Dihydroneopterin aldolase is an enzyme of folate biosynthesis, and the target here was a version from Alphaproteobacteria. The site in question combined loops bearing aromatic side chains, a helix with both greasy and acidic residues, and a neighbouring strand. The binder was a 64-residue miniprotein that faced it with two helices.

Target sequence: MTTRDRIFVRDFVLPAEIGIYGHEFGRTQKVRFNVTVELAGSTRGARDLTTVMSYDIVTDAIRAILARGHIQFVEMLAEEIADAVLADERAACVHVRVEKLEIIDGGVGVEIVRERRAPGG

Starting binder: SREAAERLLEEIYALALFVHEQGIDDEEIVEGLHEVIQLYMSGELEEGFRVIERLKRMAEEAAQ

Structure prediction before any mutation:
Amino acid sequence: MTTRDRIFVRDFVLPAEIGIYGHEFGRTQKVRFNVTVELAGSTRGARDLTTVMSYDIVTDAIRAILARGHIQFVEMLAEEIADAVLADERAACVHVRVEKLEIIDGGVGVEIVRERRAPGG
Amino acid sequence: SREAAERLLEEIYALALFVHEQGIDDEEIVEGLHEVIQLYMSGELEEGFRVIERLKRMAEEAAQ
């Protein structure tokens, strides 16, 4: 059993064009992002910023994905975020929660956990 | 397979777009799209293809 250091983005809210109902097109709704990244290496003693993954990678990925246009499924938004984060070799595992905030008085959405796949398997 | 998963996802997105373009708001079709995306995510590809084919027929009938 290993314990990993984590970086995170908590309660990051952006307007997003998302959903498959007709009334959801042509407008944005508030979406809340919670992303935690388990790092492959330790942050202890790091003296080089490129050694420790920046949370900017996470927020930049989210902004870039939303900028591409209307998103039909919160599930696939979560998957795309996870894929973008895991493209950085410093990320060993990512936890992504995406919540639509305008459906109920609260949040509804999806939460996924994705691990870096070992080579050859 | 990876190719089958990609094909299913493409069909899901294509149907979602068709449903939107036709103005279809049938709850069974919309809930079915949510079901099939979850089947895709869980790797249940054979069931995913069965559901998407049924939804396509329903959507084509609704569009007539």
């Amino acid at each position: 059993m290993t314990t990993r250091d984590r970086i995170f983005v908590r309660d990051f809210v952006l307007p997003a064009e998302i959903g498959i109902y007709g009334h959801e097109f042509g407008r944005t709704q508030k979406v809340r992002f919670n992303v935690t990244v388990e790092l492959a290496g330790s942050t202890r003693g790091a003296r080089d910023l490129t050694t420790v993954m920046s949370y900017d990678i996470v927020t930049d990925a989210i902004r870039a994905i939303l900028a591409r246009g209307h998103i039909q499924f919160v599930e696939m938004l979560a998957e795309e975020i996870a894929d973008a984060v895991l493209a950085d070799e410093r990320a060993a595992c990512v936890h992504v929660r995406v919540e639509k905030l305008e459906i109920i008085d609260g949040g509804v959405g999806v939460e996924i956990v994705r691990e870096r796949r070992a080579p050859g398997g | 397979s990876r190719e089958a998963a990609e094909r299913l996802l493409e069909e899901i997105y294509a149907l979602a777009l068709f449903v939107h373009e036709q103005g279809i708001d049938d709850e069974e079709i919309v809930e079915g799209l949510h079901e099939v995306i979850q089947l895709y995510m869980s790797g249940e590809l054979e069931e995913g293809f069965r559901v998407i084919e049924r939804l396509k027929r329903m959507a084509e009938e609704a569009a007539q």

Every structure and binding outcome below was computed, and none was measured. Mutations are always in the binder, and each variant was compared with the reference, the best design up to that point.

## Variant 1: positions 6, 13 and 37

With Glu6Arg + Tyr13Ala + Ile37Met, predicted binding improved, and all three were carried forward. On the first helix, Arg6 formed a salt bridge with target Asp83, where glutamate had made no steady contact. Ala13 traded tyrosine's contact with target Phe73 for Met76 and a backbone hydrogen bond to Gln72. On the second helix, Met37 added target Glu75 to Phe73 and Met76. The credit could not be divided.

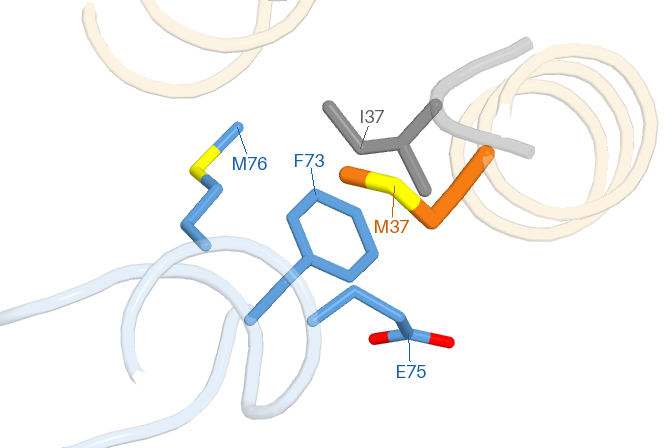
Ile37Met beside target Phe73, Glu75 and Met76, with the old side chain gray, the new one orange and target residues blue. Here and below, any dashes link polar atoms that lie close in one sampled model; the text follows the consensus of the predictions, so the two can differ.

## Variant 2: position 30

Engineered into the reference, Val30His tightened modelled binding and was kept. Both side chains rested against target Ile20 and Tyr21. A flat ring may suit that loop better, though the unchanged contacts did not show why.

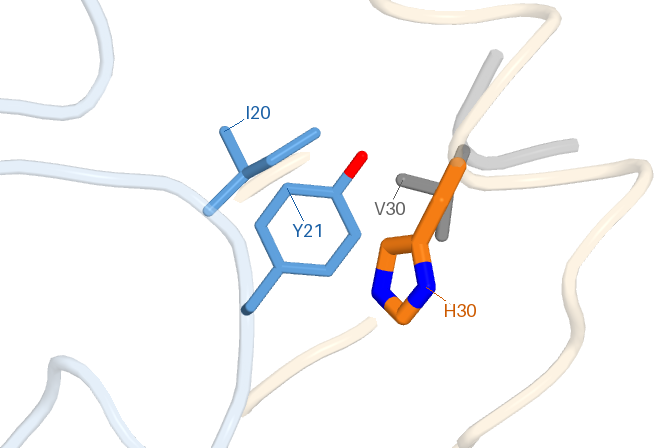
Val30His next to target Ile20 and Tyr21.

## Variant 3: positions 20 and 40

The His20Tyr + Tyr40Arg variant's predicted affinity decreased. Binder position 20 still touched target Phe25. Arg40 replaced tyrosine's hydrogen bond and packing against target Glu79 with a salt bridge, but sat near the like charge of target Arg114. Neither mutation could be singled out.

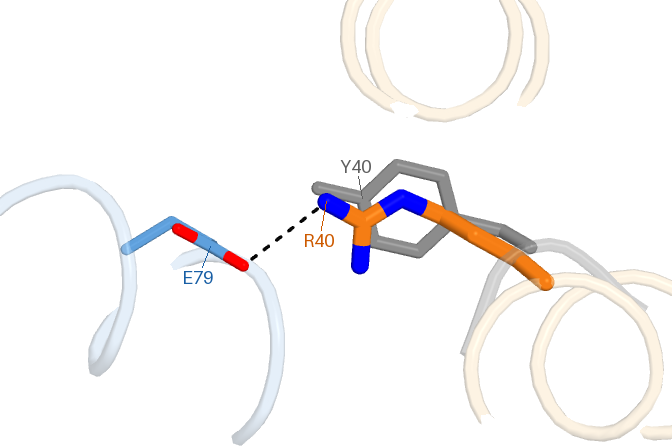
Tyr40Arg with target Glu79.

## Variant 4: positions 17 and 33

For Leu17Asn + Leu33Arg, computed binding went sharply downward. The binder adopted a different pose, with Asn17 hydrogen-bonding to target Arg116 and Arg33 engaging target Glu89 and the Ala87 backbone. Leu33 had lain against target Ile20, a greasy spot that probably suited a charge poorly.

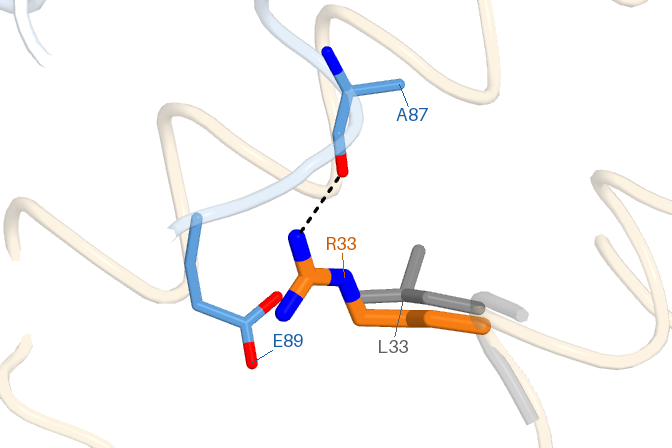
Leu33Arg with target Ala87 and Glu89, the old binder laid onto the new pose.

## Variant 5: positions 12, 17 and 33

Ile12Thr + Leu17Glu + Leu33Val came out as affinity-lowering in the prediction. Thr12 kept target Phe73 but lost Met76, and Glu17, like leucine, only grazed target Gln72. Val33 touched target Phe73 as well as Ile20. No single cause stood out.

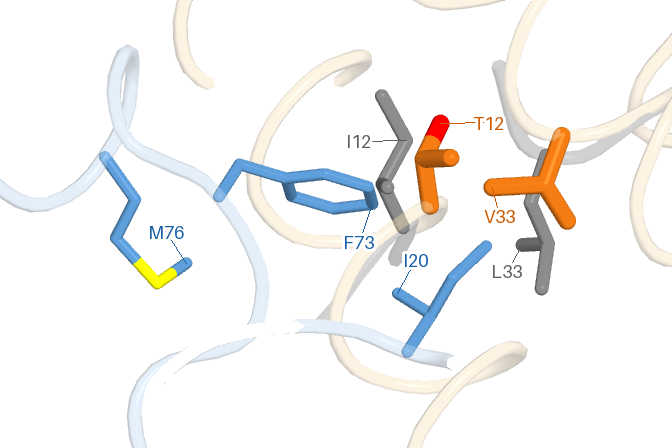
Leu33Val and Ile12Thr among target Ile20, Phe73 and Met76.

## Variant 6: positions 30 and 34

With His30Arg + His34Gln, predicted binding worsened greatly. Arg30 still met target Ile20 and Tyr21, while Gln34 kept Ile20 and the hydrogen bond to Tyr21 but lost Phe73. Flexible chains may have fitted these loops less snugly than rings.

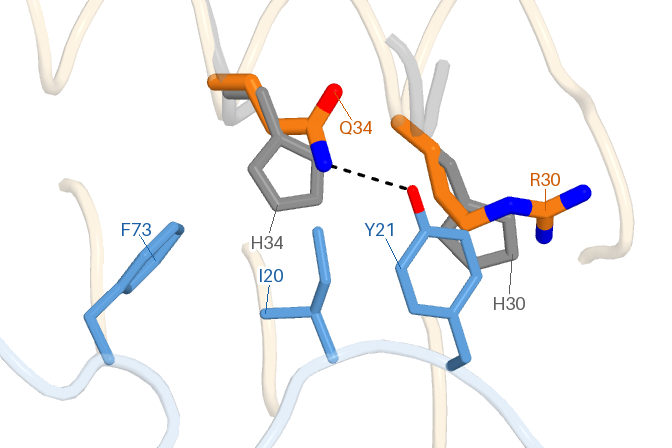
His34Gln and His30Arg near target Ile20, Tyr21 and Phe73.

## Variant 7: positions 12 and 13

Introduced into the reference, Ile12Val + Ala13Ile loosened modelled binding considerably. Val12 lost target Met76, and Ile13 kept that contact but gave up the backbone hydrogen bond to target Gln72. A branched side chain at 13 may have crowded the interface.

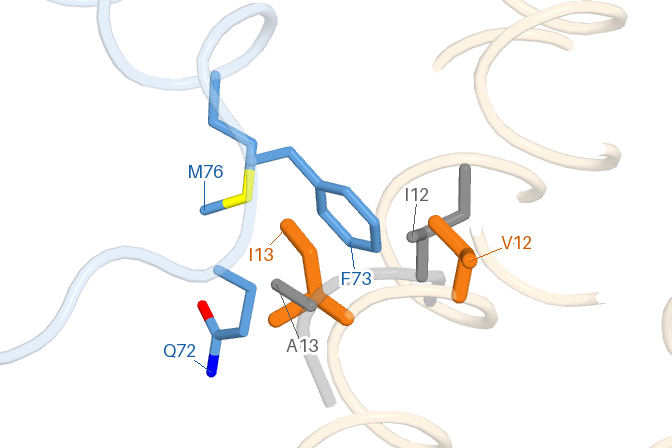
Ala13Ile and Ile12Val facing target Gln72, Phe73 and Met76.

## Variant 8: position 37

The Met37Val variant's expected affinity fell steeply. Valine retained target Phe73 and Glu75 but no longer reached Met76, and binder Ala13 lost its hydrogen bond. This lone mutation suggested that methionine's length and flexibility filled the space better.

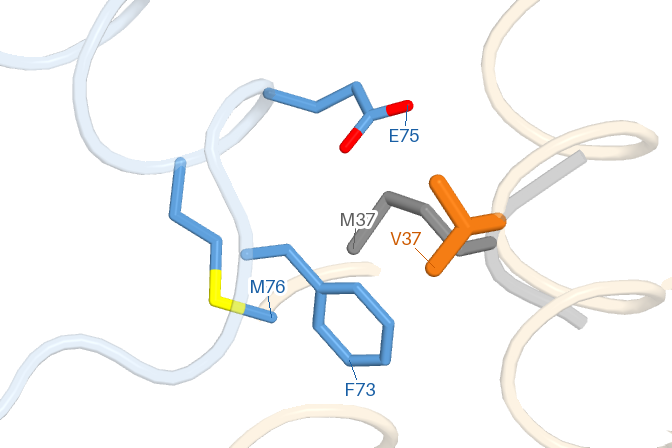
Met37Val against target Phe73, Glu75 and Met76.

## Variant 9: position 9

For Leu9Met, computed binding moved in neither direction, so leucine stayed. Methionine kept target Met76 and let go of Glu79, suggesting that the greasy contact mattered more.

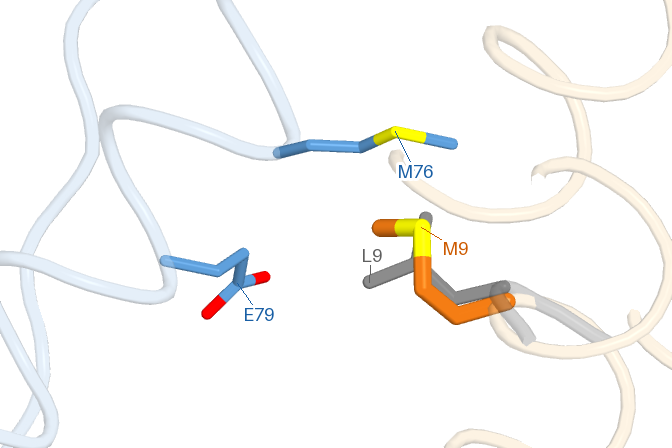
Leu9Met alongside target Met76 and Glu79.

## Variant 10: position 20

His20Leu was predicted to be strongly affinity-lowering. Leucine touched target Phe25 just as histidine had, so the contacts left the drop unexplained. A ring may simply be the better partner for that phenylalanine.

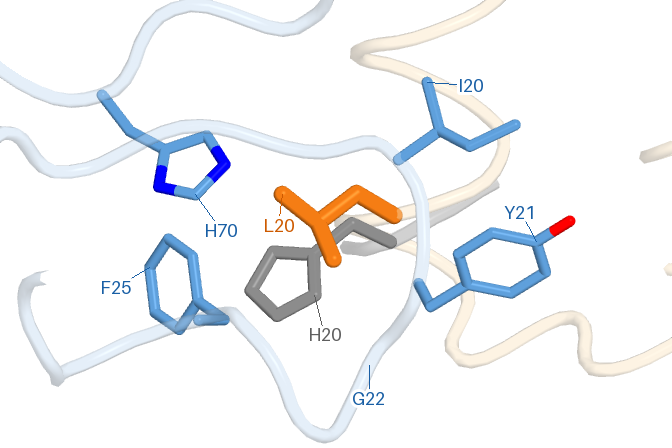
His20Leu amid target Ile20, Tyr21, Gly22, Phe25 and His70.

## Variant 11: positions 2, 9 and 33

With Arg2Ala + Leu9Ile + Leu33Glu, predicted binding became much worse. Ala2 removed a positive charge near target Arg117, and Ile9 kept target Met76 but lost Glu79. Glu33 put a carboxylate against target Ile20, a plausible cost, since burying an unpaired charge is unfavorable.

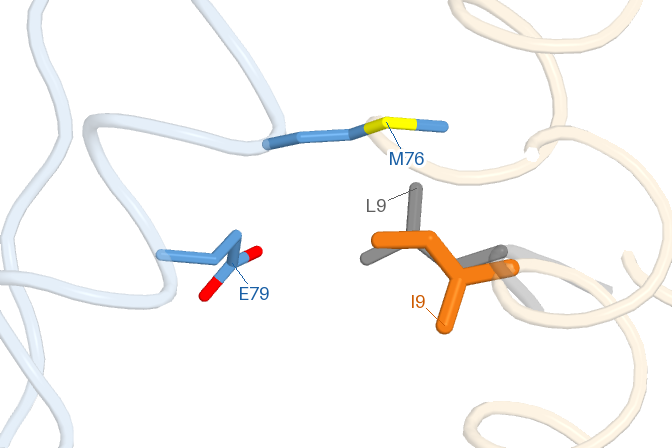
Leu9Ile by target Met76 and Glu79.

## Variant 12: positions 13, 30 and 40

Built into the reference, Ala13Gly + His30Arg + Tyr40Gln severely loosened modelled binding. The binder could not be placed reliably, leaving no new contacts to interpret. The replaced residues had touched target Gln72 and Met76, Ile20 and Tyr21, and Glu79, respectively. Glycine also tends to destabilize helices.

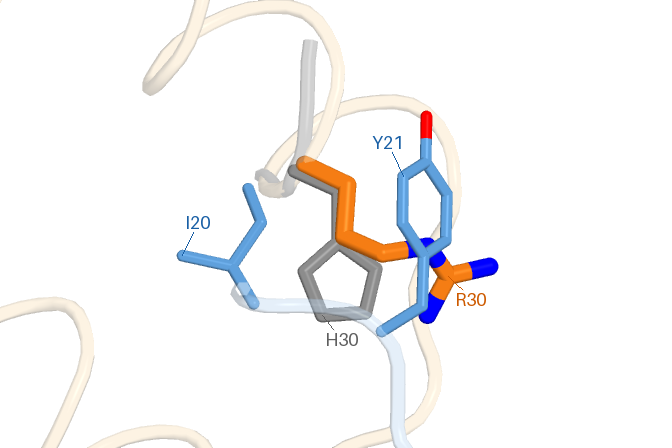
His30Arg shown with target Ile20 and Tyr21.

## Variant 13: positions 12 and 20

The Ile12Ser + His20Tyr variant's predicted affinity increased, making it the new reference. Tyr20 reached target Gly22 as well as Phe25, while Ser12 kept target Phe73 and released Met76. Binder Ala16 gained target Ile20 and Leu33 gained Phe73, as though the helices had resettled.

Ala13's hydrogen bond and Met37's contact with target Met76 both vanished, so neither was indispensable. His20Tyr had also appeared in variant 3, with the opposite outcome, so its value may depend on the accompanying mutation.

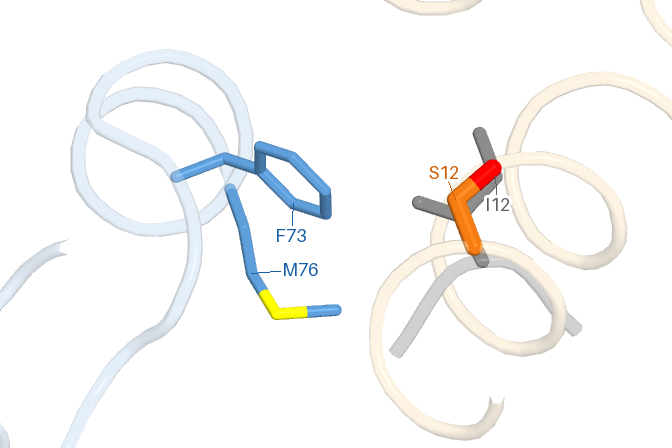
Ile12Ser close to target Phe73 and Met76.

## Variant 14: position 40

For Tyr40Arg alone, computed binding stayed about level, and tyrosine was retained. Arginine again exchanged the hydrogen bond and packing at target Glu79 for a salt bridge. Repulsion from target Arg114, or binder Met41 losing target Glu75 and Ile112, may have offset any benefit.

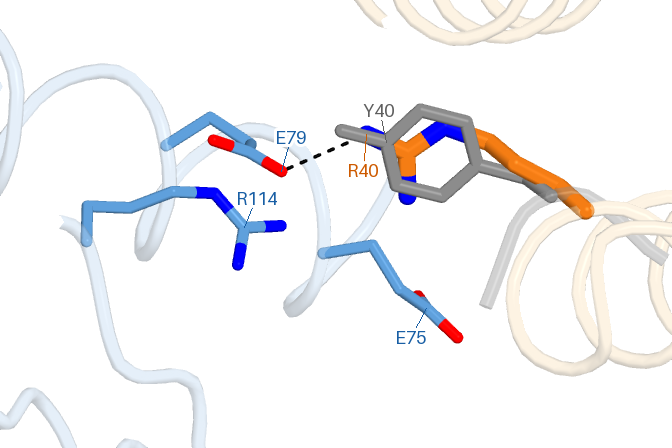
Tyr40Arg with target Glu75, Glu79 and Arg114.

## Variant 15: positions 33 and 37

Leu33Tyr + Met37Lys registered as heavily affinity-lowering in the prediction, and no dependable pose emerged. Both original side chains had leaned on target Phe73, with Leu33 also on Ile20 and Met37 on Glu75. Added bulk or charge may have disrupted this largely greasy centre.

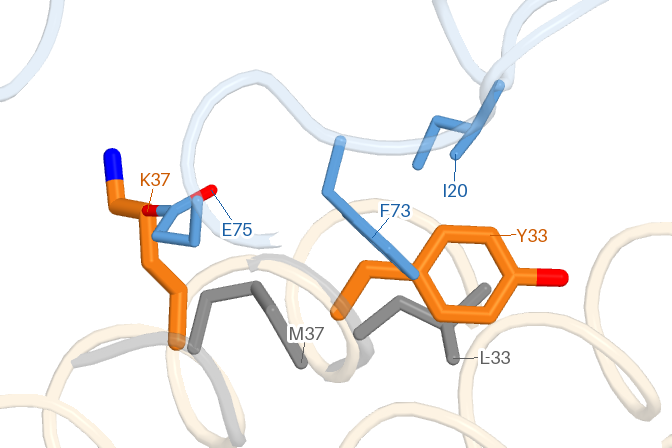
Met37Lys and Leu33Tyr with target Ile20, Phe73 and Glu75, the variant laid onto the earlier design's pose.

## Variant 16: positions 17 and 35

With Leu17Gln + Glu35Arg, predicted binding held, and the reference stood. Gln17 hydrogen-bonded to target Gln72, where leucine had only brushed Gln72 and Phe25. Position 35 made no steady contact either way. A hydrogen bond at the rim may gain little over one to water.

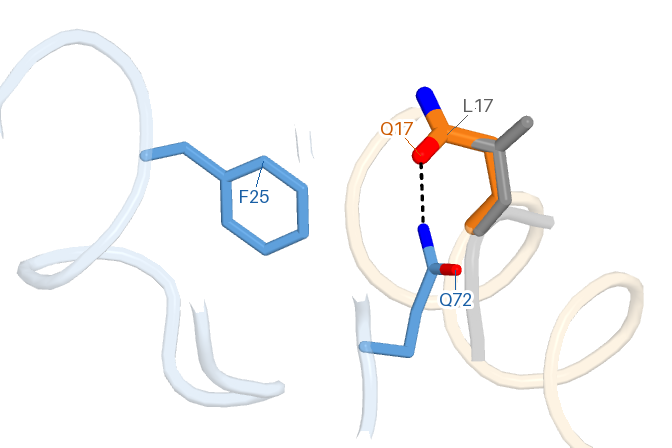
Leu17Gln near target Phe25 and Gln72.

## Variant 17: positions 6 and 33

Placed in the reference, Arg6Leu + Leu33Val greatly loosened modelled binding. Leu6 touched target Glu79 but gave up the salt bridge to Asp83, which binder Arg2 took over. Val33 still met target Ile20 and Phe73, while binder His34 lost Ile20. Either the shifted bridge or the shorter side chain at 33 could have been responsible.

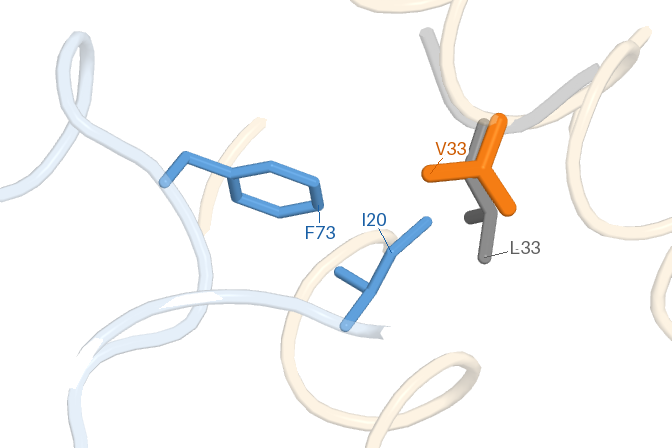
Leu33Val beside target Ile20 and Phe73.

## What this target wants

The best design was variant 13, carrying Glu6Arg + Ile12Ser + Tyr13Ala + His20Tyr + Val30His + Ile37Met. It was predicted to bind far better than the start, with a confidently modelled interface.

Final binder: SREAARRLLEESAALALFVYEQGIDDEEIHEGLHEVMQLYMSGELEEGFRVIERLKRMAEEAAQ

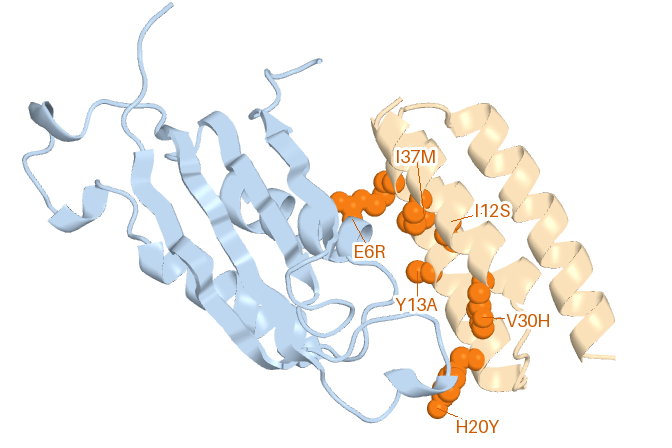
The final complex, with the target pale blue, the binder pale orange and side chains that differ from the start as orange spheres.

The predictions favored a largely hydrophobic centre over target Ile20, Phe73 and Met76, supplied by binder Leu9, Leu33 and Met37, with small residues at 12, 13 and 16. Methionine at 37 had direct support, whereas Ser12 and Ala13 arrived only in combinations. Toward the target loop holding Ile20, Tyr21 and Phe25, they favored rings: histidine at binder positions 30 and 34, and tyrosine or histidine at 20.

Along the target helix, the favored arrangement paired binder Arg6 with Asp83 and either tyrosine or arginine at 40 with Glu79, while binder Met41 bridged target Glu75, Val110 and Ile112.

The clearest things to avoid were valine at binder position 37 and leucine at 20. Every variant that replaced Leu33 or put arginine at 30 also fared worse, though always alongside other mutations. A new salt bridge or hydrogen bond did not by itself ensure better predicted binding.